# Pentapeptide repeat protein: a nanobody (VHH) binder, edit by edit

The target is a pentapeptide repeat protein from Oscillatoriales; the sequence shown may be one domain of it. The binder is a nanobody of 125 residues. Residue numbers run sequentially along each chain, so they do not follow an antibody numbering scheme.

Target sequence: MKANGSKKSFFINLKGADLTNANLAGINLGKADLEHAIFEGANLQDADFSQVRNLRVSQIKQAVNWQSARYHQSLQQELGIANY

Starting binder sequence: QVQLVESGGGSVQAGGSLRLSCAASGKTLHSYRVGWFRQAPGKEREGVAALLPALGSTYYADSVKGRFTVSLDNAKNTVYLQMNSLKPEDTALYYCAARRNSALLTIDEDEYDYWGQGTQVTVSA

Structure prediction before any mutation:
Amino acid sequence: MKANGSKKSFFINLKGADLTNANLAGINLGKADLEHAIFEGANLQDADFSQVRNLRVSQIKQAVNWQSARYHQSLQQELGIANY
Amino acid sequence: QVQLVESGGGSVQAGGSLRLSCAASGKTLHSYRVGWFRQAPGKEREGVAALLPALGSTYYADSVKGRFTVSLDNAKNTVYLQMNSLKPEDTALYYCAARRNSALLTIDEDEYDYWGQGTQVTVSA
């Protein structure tokens, strides 16, 4: 770890975020909190949501291409998609 | 993997403007965090700006805030750094860098995997 005042890092707060129609193809959001985030029309092609928190089926199914994204195992079961 | 090539560097008088380009091949930068870094002679490399294109988030170092703007042209898969009101202390070799796996907005160079070779910017008094 480098101790330097010019090395600033911020986790993006996506709780409640309006991602309507956003192009999220291929994105990896890490452990972001997606509670109440709006995904209507968002493109989730090949996105990686396997580590995100508080993401629900109702949010995912409002998006397009959501079947190709990666999800936490319990969420995959709720969505009825194949495990990896 | 992604390959990055910077261009647009050159010499300009103080107060002038330059636009740097970072063209990517291999993968689209839309789902990447892209950072701009610079290294002046005899100094450590420092972060200048960061962009998360898919999330519309940007961060700028205090030394350039209000003067520099980072943006992405998806059609050209190219990130730009628009540099206005340039000062002699902006003289440096400028690099673009990228990393896919992040909801993290950062100018910490250790959080970037792919790097260009740099483009020189020289600002004369």

## The site and the starting interface

The binding site lies near the start of the target chain. A short strand, Ser9 to Phe11, runs beside loops that hold Lys7, Lys8, Ile12, Leu14 and the stretch from Ala22 to Leu29. The surface is mostly greasy, with two lysines at one edge and several exposed backbone groups.

CDR3 of the binder covers the strand. In the starting model, binder residues Ala103, Leu105 and Ile107 form backbone-to-backbone hydrogen bonds with target residues Ile12, Phe10 and Lys8. Between them, the side chain of Thr106 hydrogen-bonds to the backbone of Lys8 and to Ser9. Asp108 forms a salt bridge with Lys7. CDR2 adds Leu55, which sits among Ile12, Leu14, Ile27 and Leu29, while His30 in CDR1 reaches Asn23.

Structures and outcomes here are all computed; nothing has been measured. Each variant is compared with the baseline, the best-ranked design up to that point.

## Leu105→Met

This replacement in the middle of CDR3 comes out ahead in the prediction, and the variant becomes the baseline. Leu105 packs against the target's Ile12 and pairs with Phe10 through its backbone. Met105 keeps both contacts and also packs on the Phe10 side chain. A long, flexible, nonpolar side chain probably suits this greasy patch.

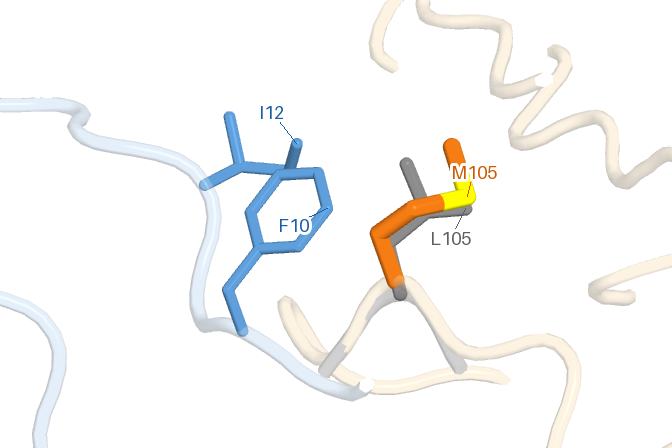
Close-up of Leu105→Met with target residues Phe10 and Ile12; the old side chain is gray, the new one orange and the target's residues blue. Each close-up shows one of several predicted models, with close polar atoms joined by dashes; the text goes by what most predictions agree on, which may be fewer bonds.

## Arg100→Ala with Leu104→Phe

With these two CDR3 replacements together, the variant comes out behind, and the baseline stays. Arg100 uses its side chain to hydrogen-bond to the backbone of the target's Gly26; Ala100 has no steady contact. Phe104 rests on Ser9, Phe10 and Phe11, just as Leu104 does. Elsewhere, binder residue Leu55 loses Leu29 and Met105 loses Ile12. The loss of arginine's polar group may contribute, but the pair cannot be separated.

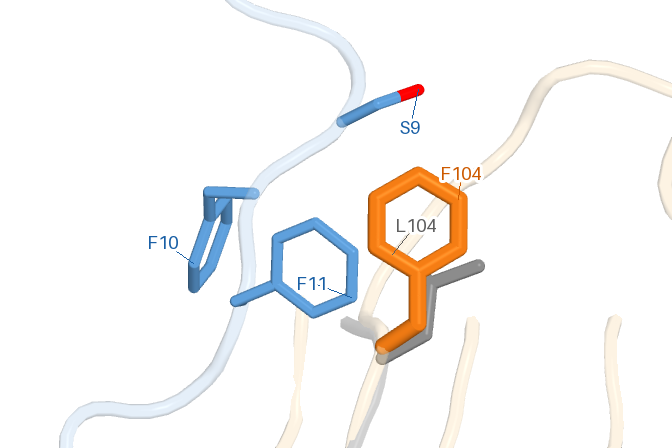
Close-up of Leu104→Phe with target residues Ser9, Phe10 and Phe11.

## Asn101→Gln

Computed binding goes up with this CDR3 replacement, which is carried forward. Asn101 only grazes the target's Ile27 and Asn28, whereas Gln101 packs against Ile27. The likely benefit is reach, since glutamine is the same kind of side chain with one more carbon. It comes despite Met105 losing its packing on Ile12.

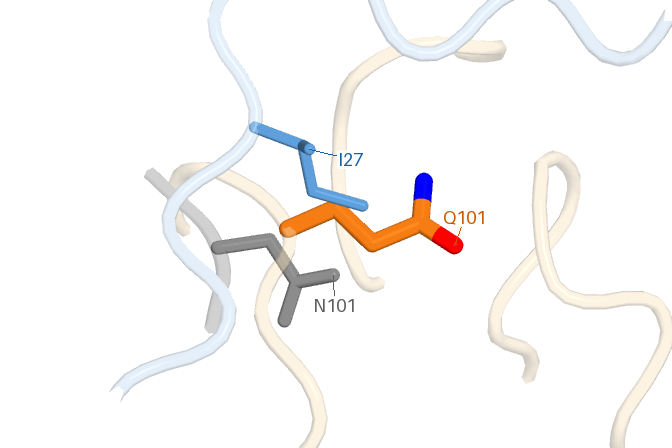
Close-up of Asn101→Gln with target residue Ile27.

## Thr106→Gln

This variant falls far behind in the prediction, so the baseline is unchanged. Thr106 is small and well used: its side chain hydrogen-bonds to the backbone of the target's Lys8 and to Ser9, and it also packs on Ser9. For Gln106 the model offers no placement it trusts, so there are no new contacts to read. Glutamine is polar too, which suggests that its extra length is the problem.

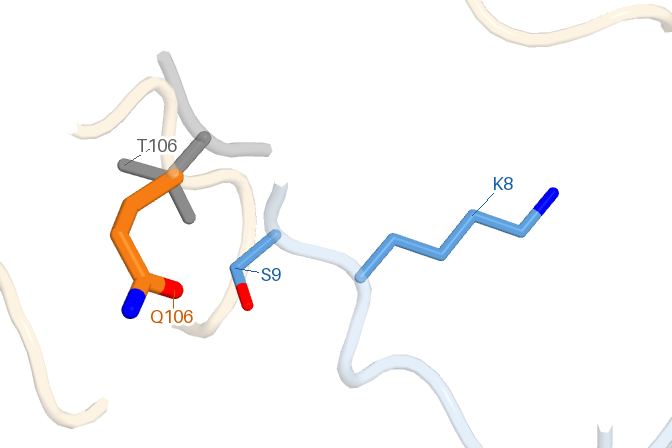
Close-up of Thr106→Gln with target residues Lys8 and Ser9.

## Asp108→Asn

At the end of the CDR3 contact stretch, this replacement comes out behind, and the baseline stands. Asp108 packs against the target's Lys7; Asn108 leaves it and only brushes Lys8 and Ser9. Asparagine is close to aspartate in size but has no charge, so the lost attraction to a positive lysine is a reasonable explanation. Nearby, Met105 regains Ile12 while Leu55 gives it up.

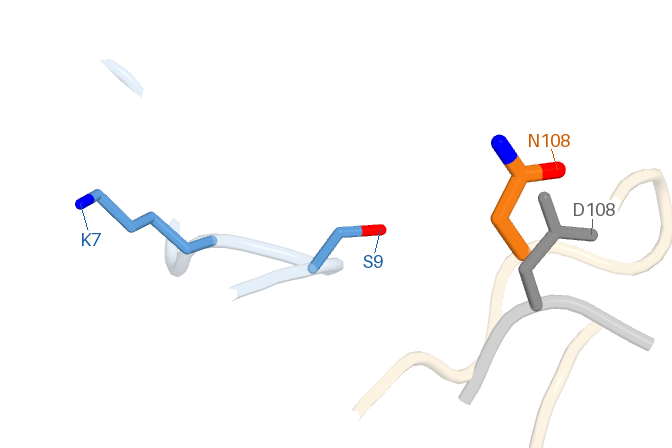
Close-up of Asp108→Asn with target residues Lys7 and Ser9.

## Arg100→Phe with Thr106→Asn

Computed binding drops sharply when these two CDR3 replacements are combined, and the baseline is kept. The baseline has Arg100 bonded to the backbone of the target's Gly26 and Thr106 bonded to Lys8 and Ser9. Neither new side chain is placed reliably, so the fate of those bonds is unknown. Phenylalanine cannot replace arginine's polar contact, but the drop cannot be assigned to either change.

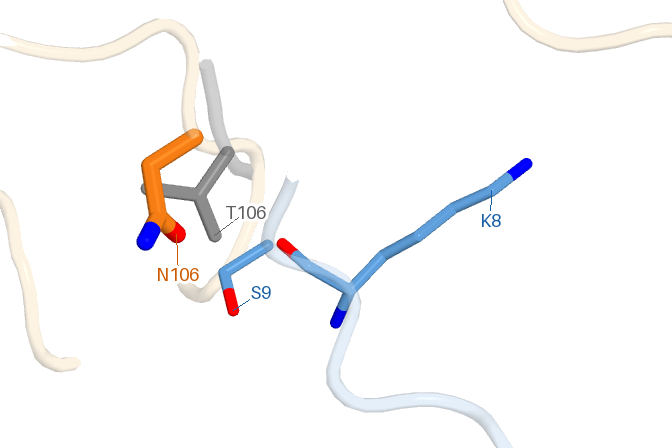
Close-up of Thr106→Asn with target residues Lys8 and Ser9.

## Ser102→Pro

This single CDR3 replacement sends the variant far behind, and it is not adopted. Both Ser102 and Pro102 make only marginal contact with the target's Asn28 and Leu29, so direct contacts do not explain the result. Leu55 does lose its packing on Ile27, while Ser31 gains Gly26. Proline restricts the backbone, which may disturb a loop that depends on backbone pairing nearby.

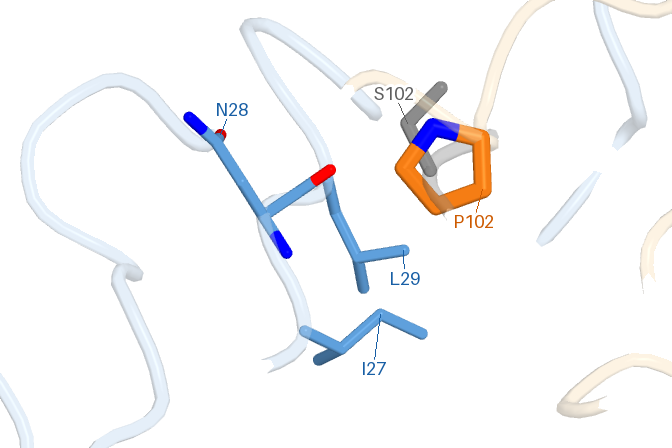
Close-up of Ser102→Pro with target residues Ile27, Asn28 and Leu29.

## His30→Thr with Leu55→Phe

Together, these replacements in CDR1 and CDR2 come out ahead, and the variant becomes the baseline. His30 packs on the target's Asn23, and Thr30 hydrogen-bonds to it instead. Leu55 touches Ile12, Ile27 and Leu29; Phe55 keeps all three and adds Leu14, Leu19 and Leu24. The larger aromatic surface probably fits this greasy pocket well, although the pair is not tested separately.

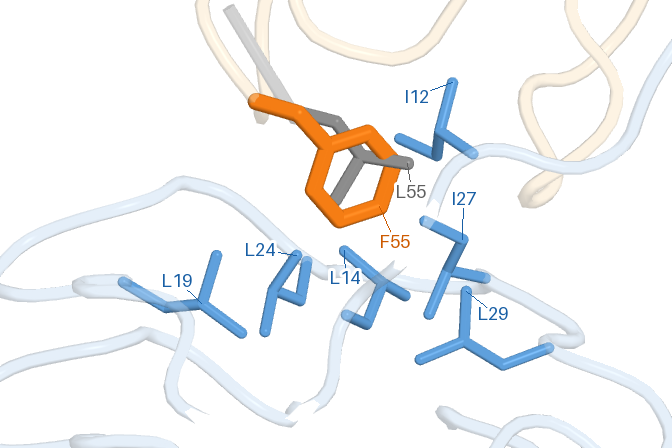
Close-up of Leu55→Phe with target residues Ile12, Leu14, Leu19, Leu24, Ile27 and Leu29.

## Ala54→Gly

Removing one methyl group in CDR2 puts this variant far behind in the prediction, and the baseline holds. Ala54 lies lightly against the target's Leu19, Ala22, Asn23 and Leu24. Gly54 keeps the first three of these slight contacts and loses Leu24. So small a change hardly accounts for so large a drop; glycine's added flexibility beside Phe55 may matter, but the contacts do not show it.

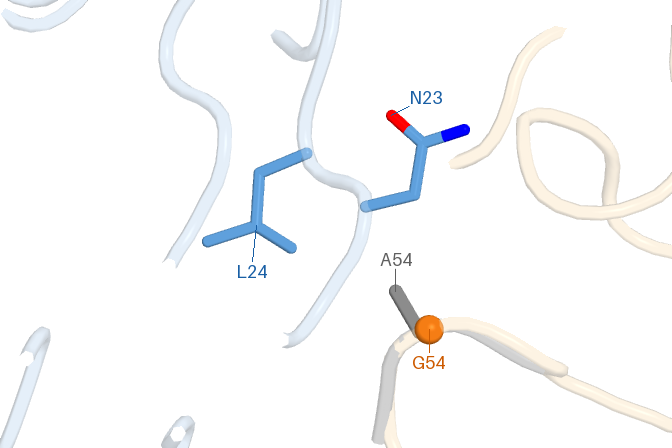
Close-up of Ala54→Gly with target residues Asn23 and Leu24.

## Thr106→Asp

Computed binding goes down steeply here, and Thr106 remains in the baseline. Its bonds to the backbone of Lys8 and to Ser9 are again what is at stake, and Asp106 has no dependable modelled position. Nearby lysines might seem to welcome a negative charge, yet the prediction gives no sign of that. Polarity alone does not appear to be enough at this position.

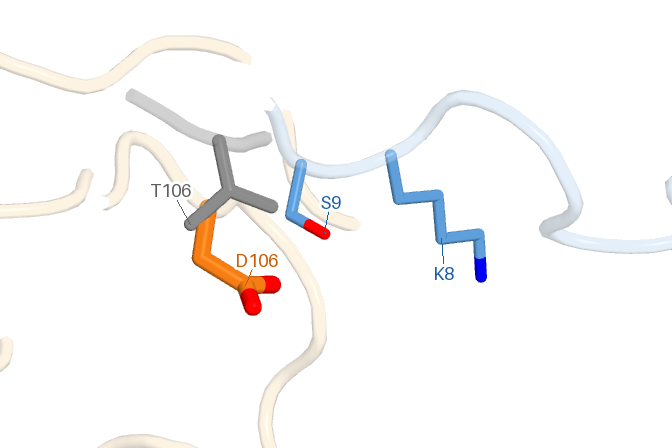
Close-up of Thr106→Asp with target residues Lys8 and Ser9.

## Ile107→Tyr

This CDR3 variant lands far behind, leaving the baseline as it was. Ile107 packs on the target's Ser6 and Lys8 and pairs with Lys8 through its backbone. Tyr107 retains the backbone bond and the Lys8 packing but loses Ser6. The bulkier ring probably fits less well here, even with the pairing intact.

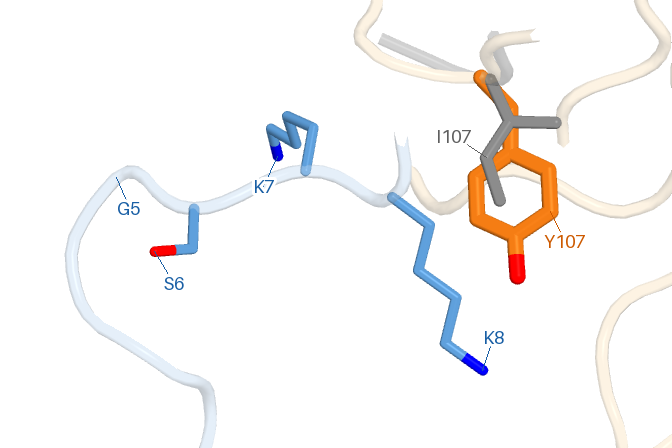
Close-up of Ile107→Tyr with target residues Gly5, Ser6, Lys7 and Lys8.

## Phe55→Tyr with Met105→Val

With one replacement in CDR2 and one in CDR3, the variant drops far behind and is set aside. Phe55 fills a pocket lined by the target's Ile12, Leu14, Leu19, Leu24, Ile27 and Leu29, while Met105 covers Phe10. The model is unsure where both new side chains go. Tyrosine brings a polar hydroxyl to a greasy pocket and valine is shorter than methionine; either could hurt, and the result does not say which does.

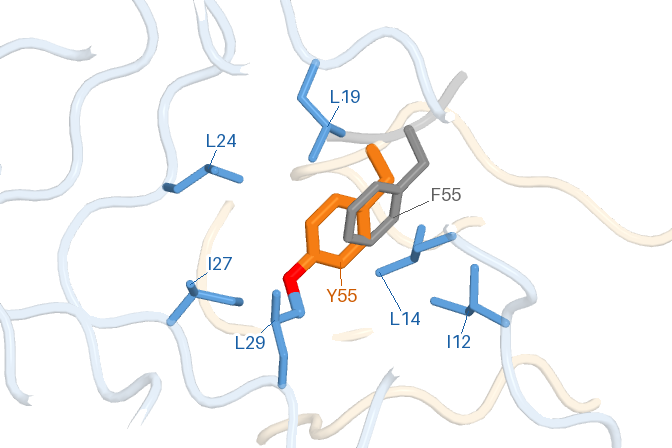
Close-up of Phe55→Tyr with target residues Ile12, Leu14, Leu19, Leu24, Ile27 and Leu29.

## Ala54→Asn with Arg100→Tyr

This pair, in CDR2 and CDR3, comes out far behind, and the baseline stays in place. On paper it gains contacts: Asn54 hydrogen-bonds to the backbone of the target's Asn23, and Tyr100 to that of Ala25, where Ala54 and Arg100 had made only light contact. Gln101 also gains a bond to Ala25's backbone, and Leu104 packs on Ser9. Against that, Thr30 loses its bond to Asn23 and Ile107 loses Ser6. The contacts do not explain the size of the drop, a reminder that more hydrogen bonds need not mean a better prediction.

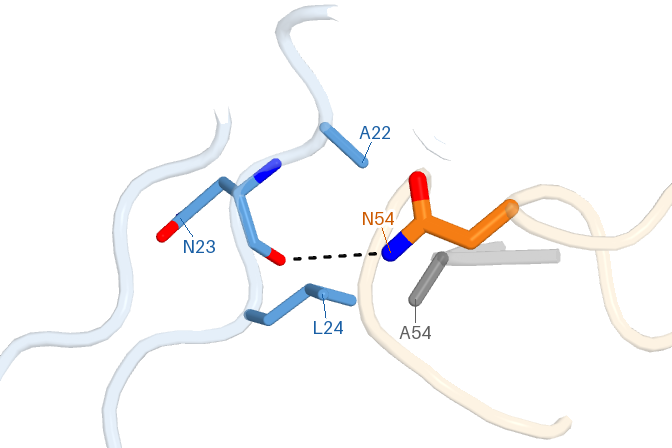
Close-up of Ala54→Asn with target residues Ala22, Asn23 and Leu24.

## Asp108→Tyr

The variant comes out behind, and Asp108 is retained. Tyr108 gives up the target's Lys7 and packs on Lys8 and Ser9 instead. It gains a ring but loses the negative charge, which fits the idea that charge beside Lys7 matters more here than extra surface.

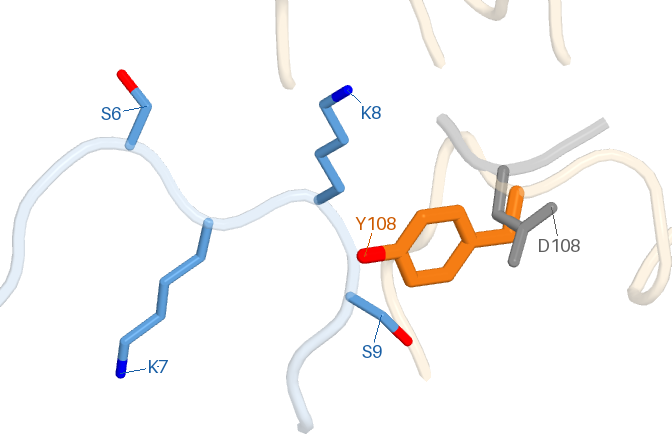
Close-up of Asp108→Tyr with target residues Ser6, Lys7, Lys8 and Ser9.

## Thr106→Tyr

A large aromatic replacement at this CDR3 position takes computed binding far down, and the baseline is unaltered. The bonds of Thr106 to the backbone of Lys8 and to Ser9 have no reliable counterpart, because Tyr106 is not confidently placed. Tyrosine has a hydroxyl, as threonine does, but its bulk is probably too much for this spot.

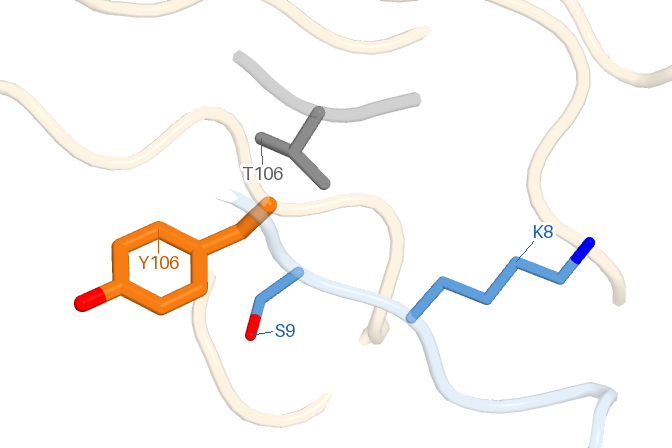
Close-up of Thr106→Tyr with target residues Lys8 and Ser9.

## Thr30→Glu with Phe55→Gln

These two replacements, in CDR1 and CDR2, leave the variant far behind, so the baseline does not change. Thr30 hydrogen-bonds to the target's Asn23, and Phe55 sits among six greasy residues. Neither Glu30 nor Gln55 settles into a credible position. A polar glutamine is a poor match for that pocket, though the charged Glu30 may share the blame.

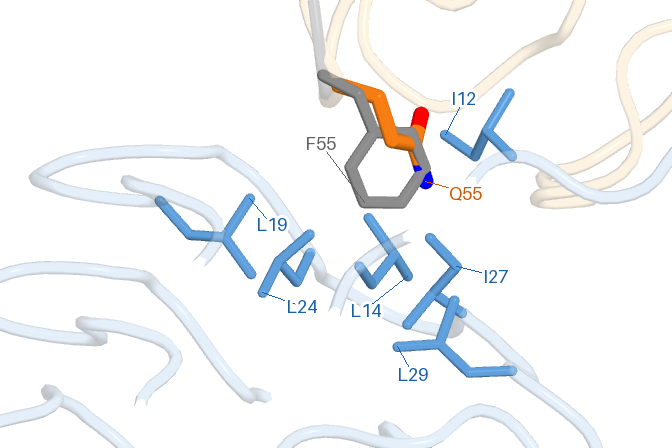
Close-up of Phe55→Gln, with the variant laid onto the earlier design's pose, and target residues Ile12, Leu14, Leu19, Leu24, Ile27 and Leu29.

## The best design

The best-ranked design carries His30→Thr, Leu55→Phe, Asn101→Gln and Leu105→Met. It is predicted to be far better than the start, and its modelled interface is confident. Whether it binds in reality is unknown.

Best binder sequence: QVQLVESGGGSVQAGGSLRLSCAASGKTLTSYRVGWFRQAPGKEREGVAALLPAFGSTYYADSVKGRFTVSLDNAKNTVYLQMNSLKPEDTALYYCAARRQSALMTIDEDEYDYWGQGTQVTVSA

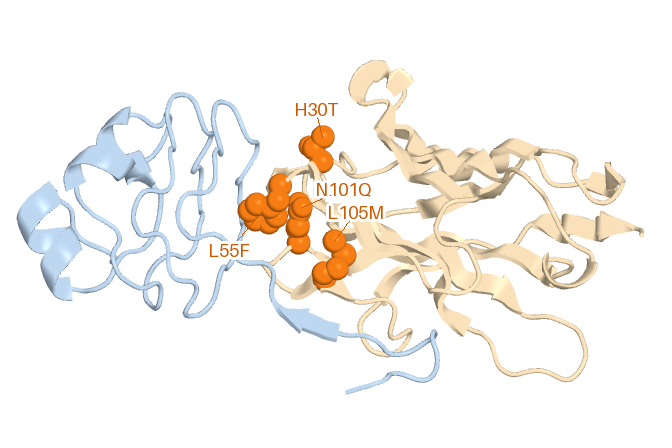
The whole complex, with the target pale blue, the binder pale orange and the side chains that differ from the start shown as orange spheres.

## What this target wants from a binder

The predictions favor a CDR3 that pairs with the target's strand edge through its backbone, at Ala103, Met105 and Ile107. Pro102 is strongly disfavored beside that stretch. At 105, a long nonpolar side chain over Phe10 does best; valine appears only in a poor pair, so the evidence against it is weaker. At 107, isoleucine is preferred to tyrosine.

Position 106 calls for a small side chain that can hydrogen-bond, and threonine is the only one seen to do well. Glutamine, aspartate and tyrosine each fail alone in the prediction, and asparagine fails alongside another change. Position 108 calls for a negative charge near Lys7, since both neutral replacements rank lower.

In CDR2, position 55 appears to want a large, purely greasy side chain for the pocket between Ile12 and Leu29. Phenylalanine ranks well, while tyrosine and glutamine do not, but all three were tried in pairs. Alanine at 54 is best left alone: glycine is clearly disfavored, and asparagine does poorly in a pair.

The support is softer elsewhere. Threonine at 30 can bond to Asn23, and glutamine at 101 helped when introduced, although its packing on Ile27 is not among the main contacts of the best design. Arginine at 100 was replaced only in pairs, all of which ranked lower, so keeping it is the cautious choice.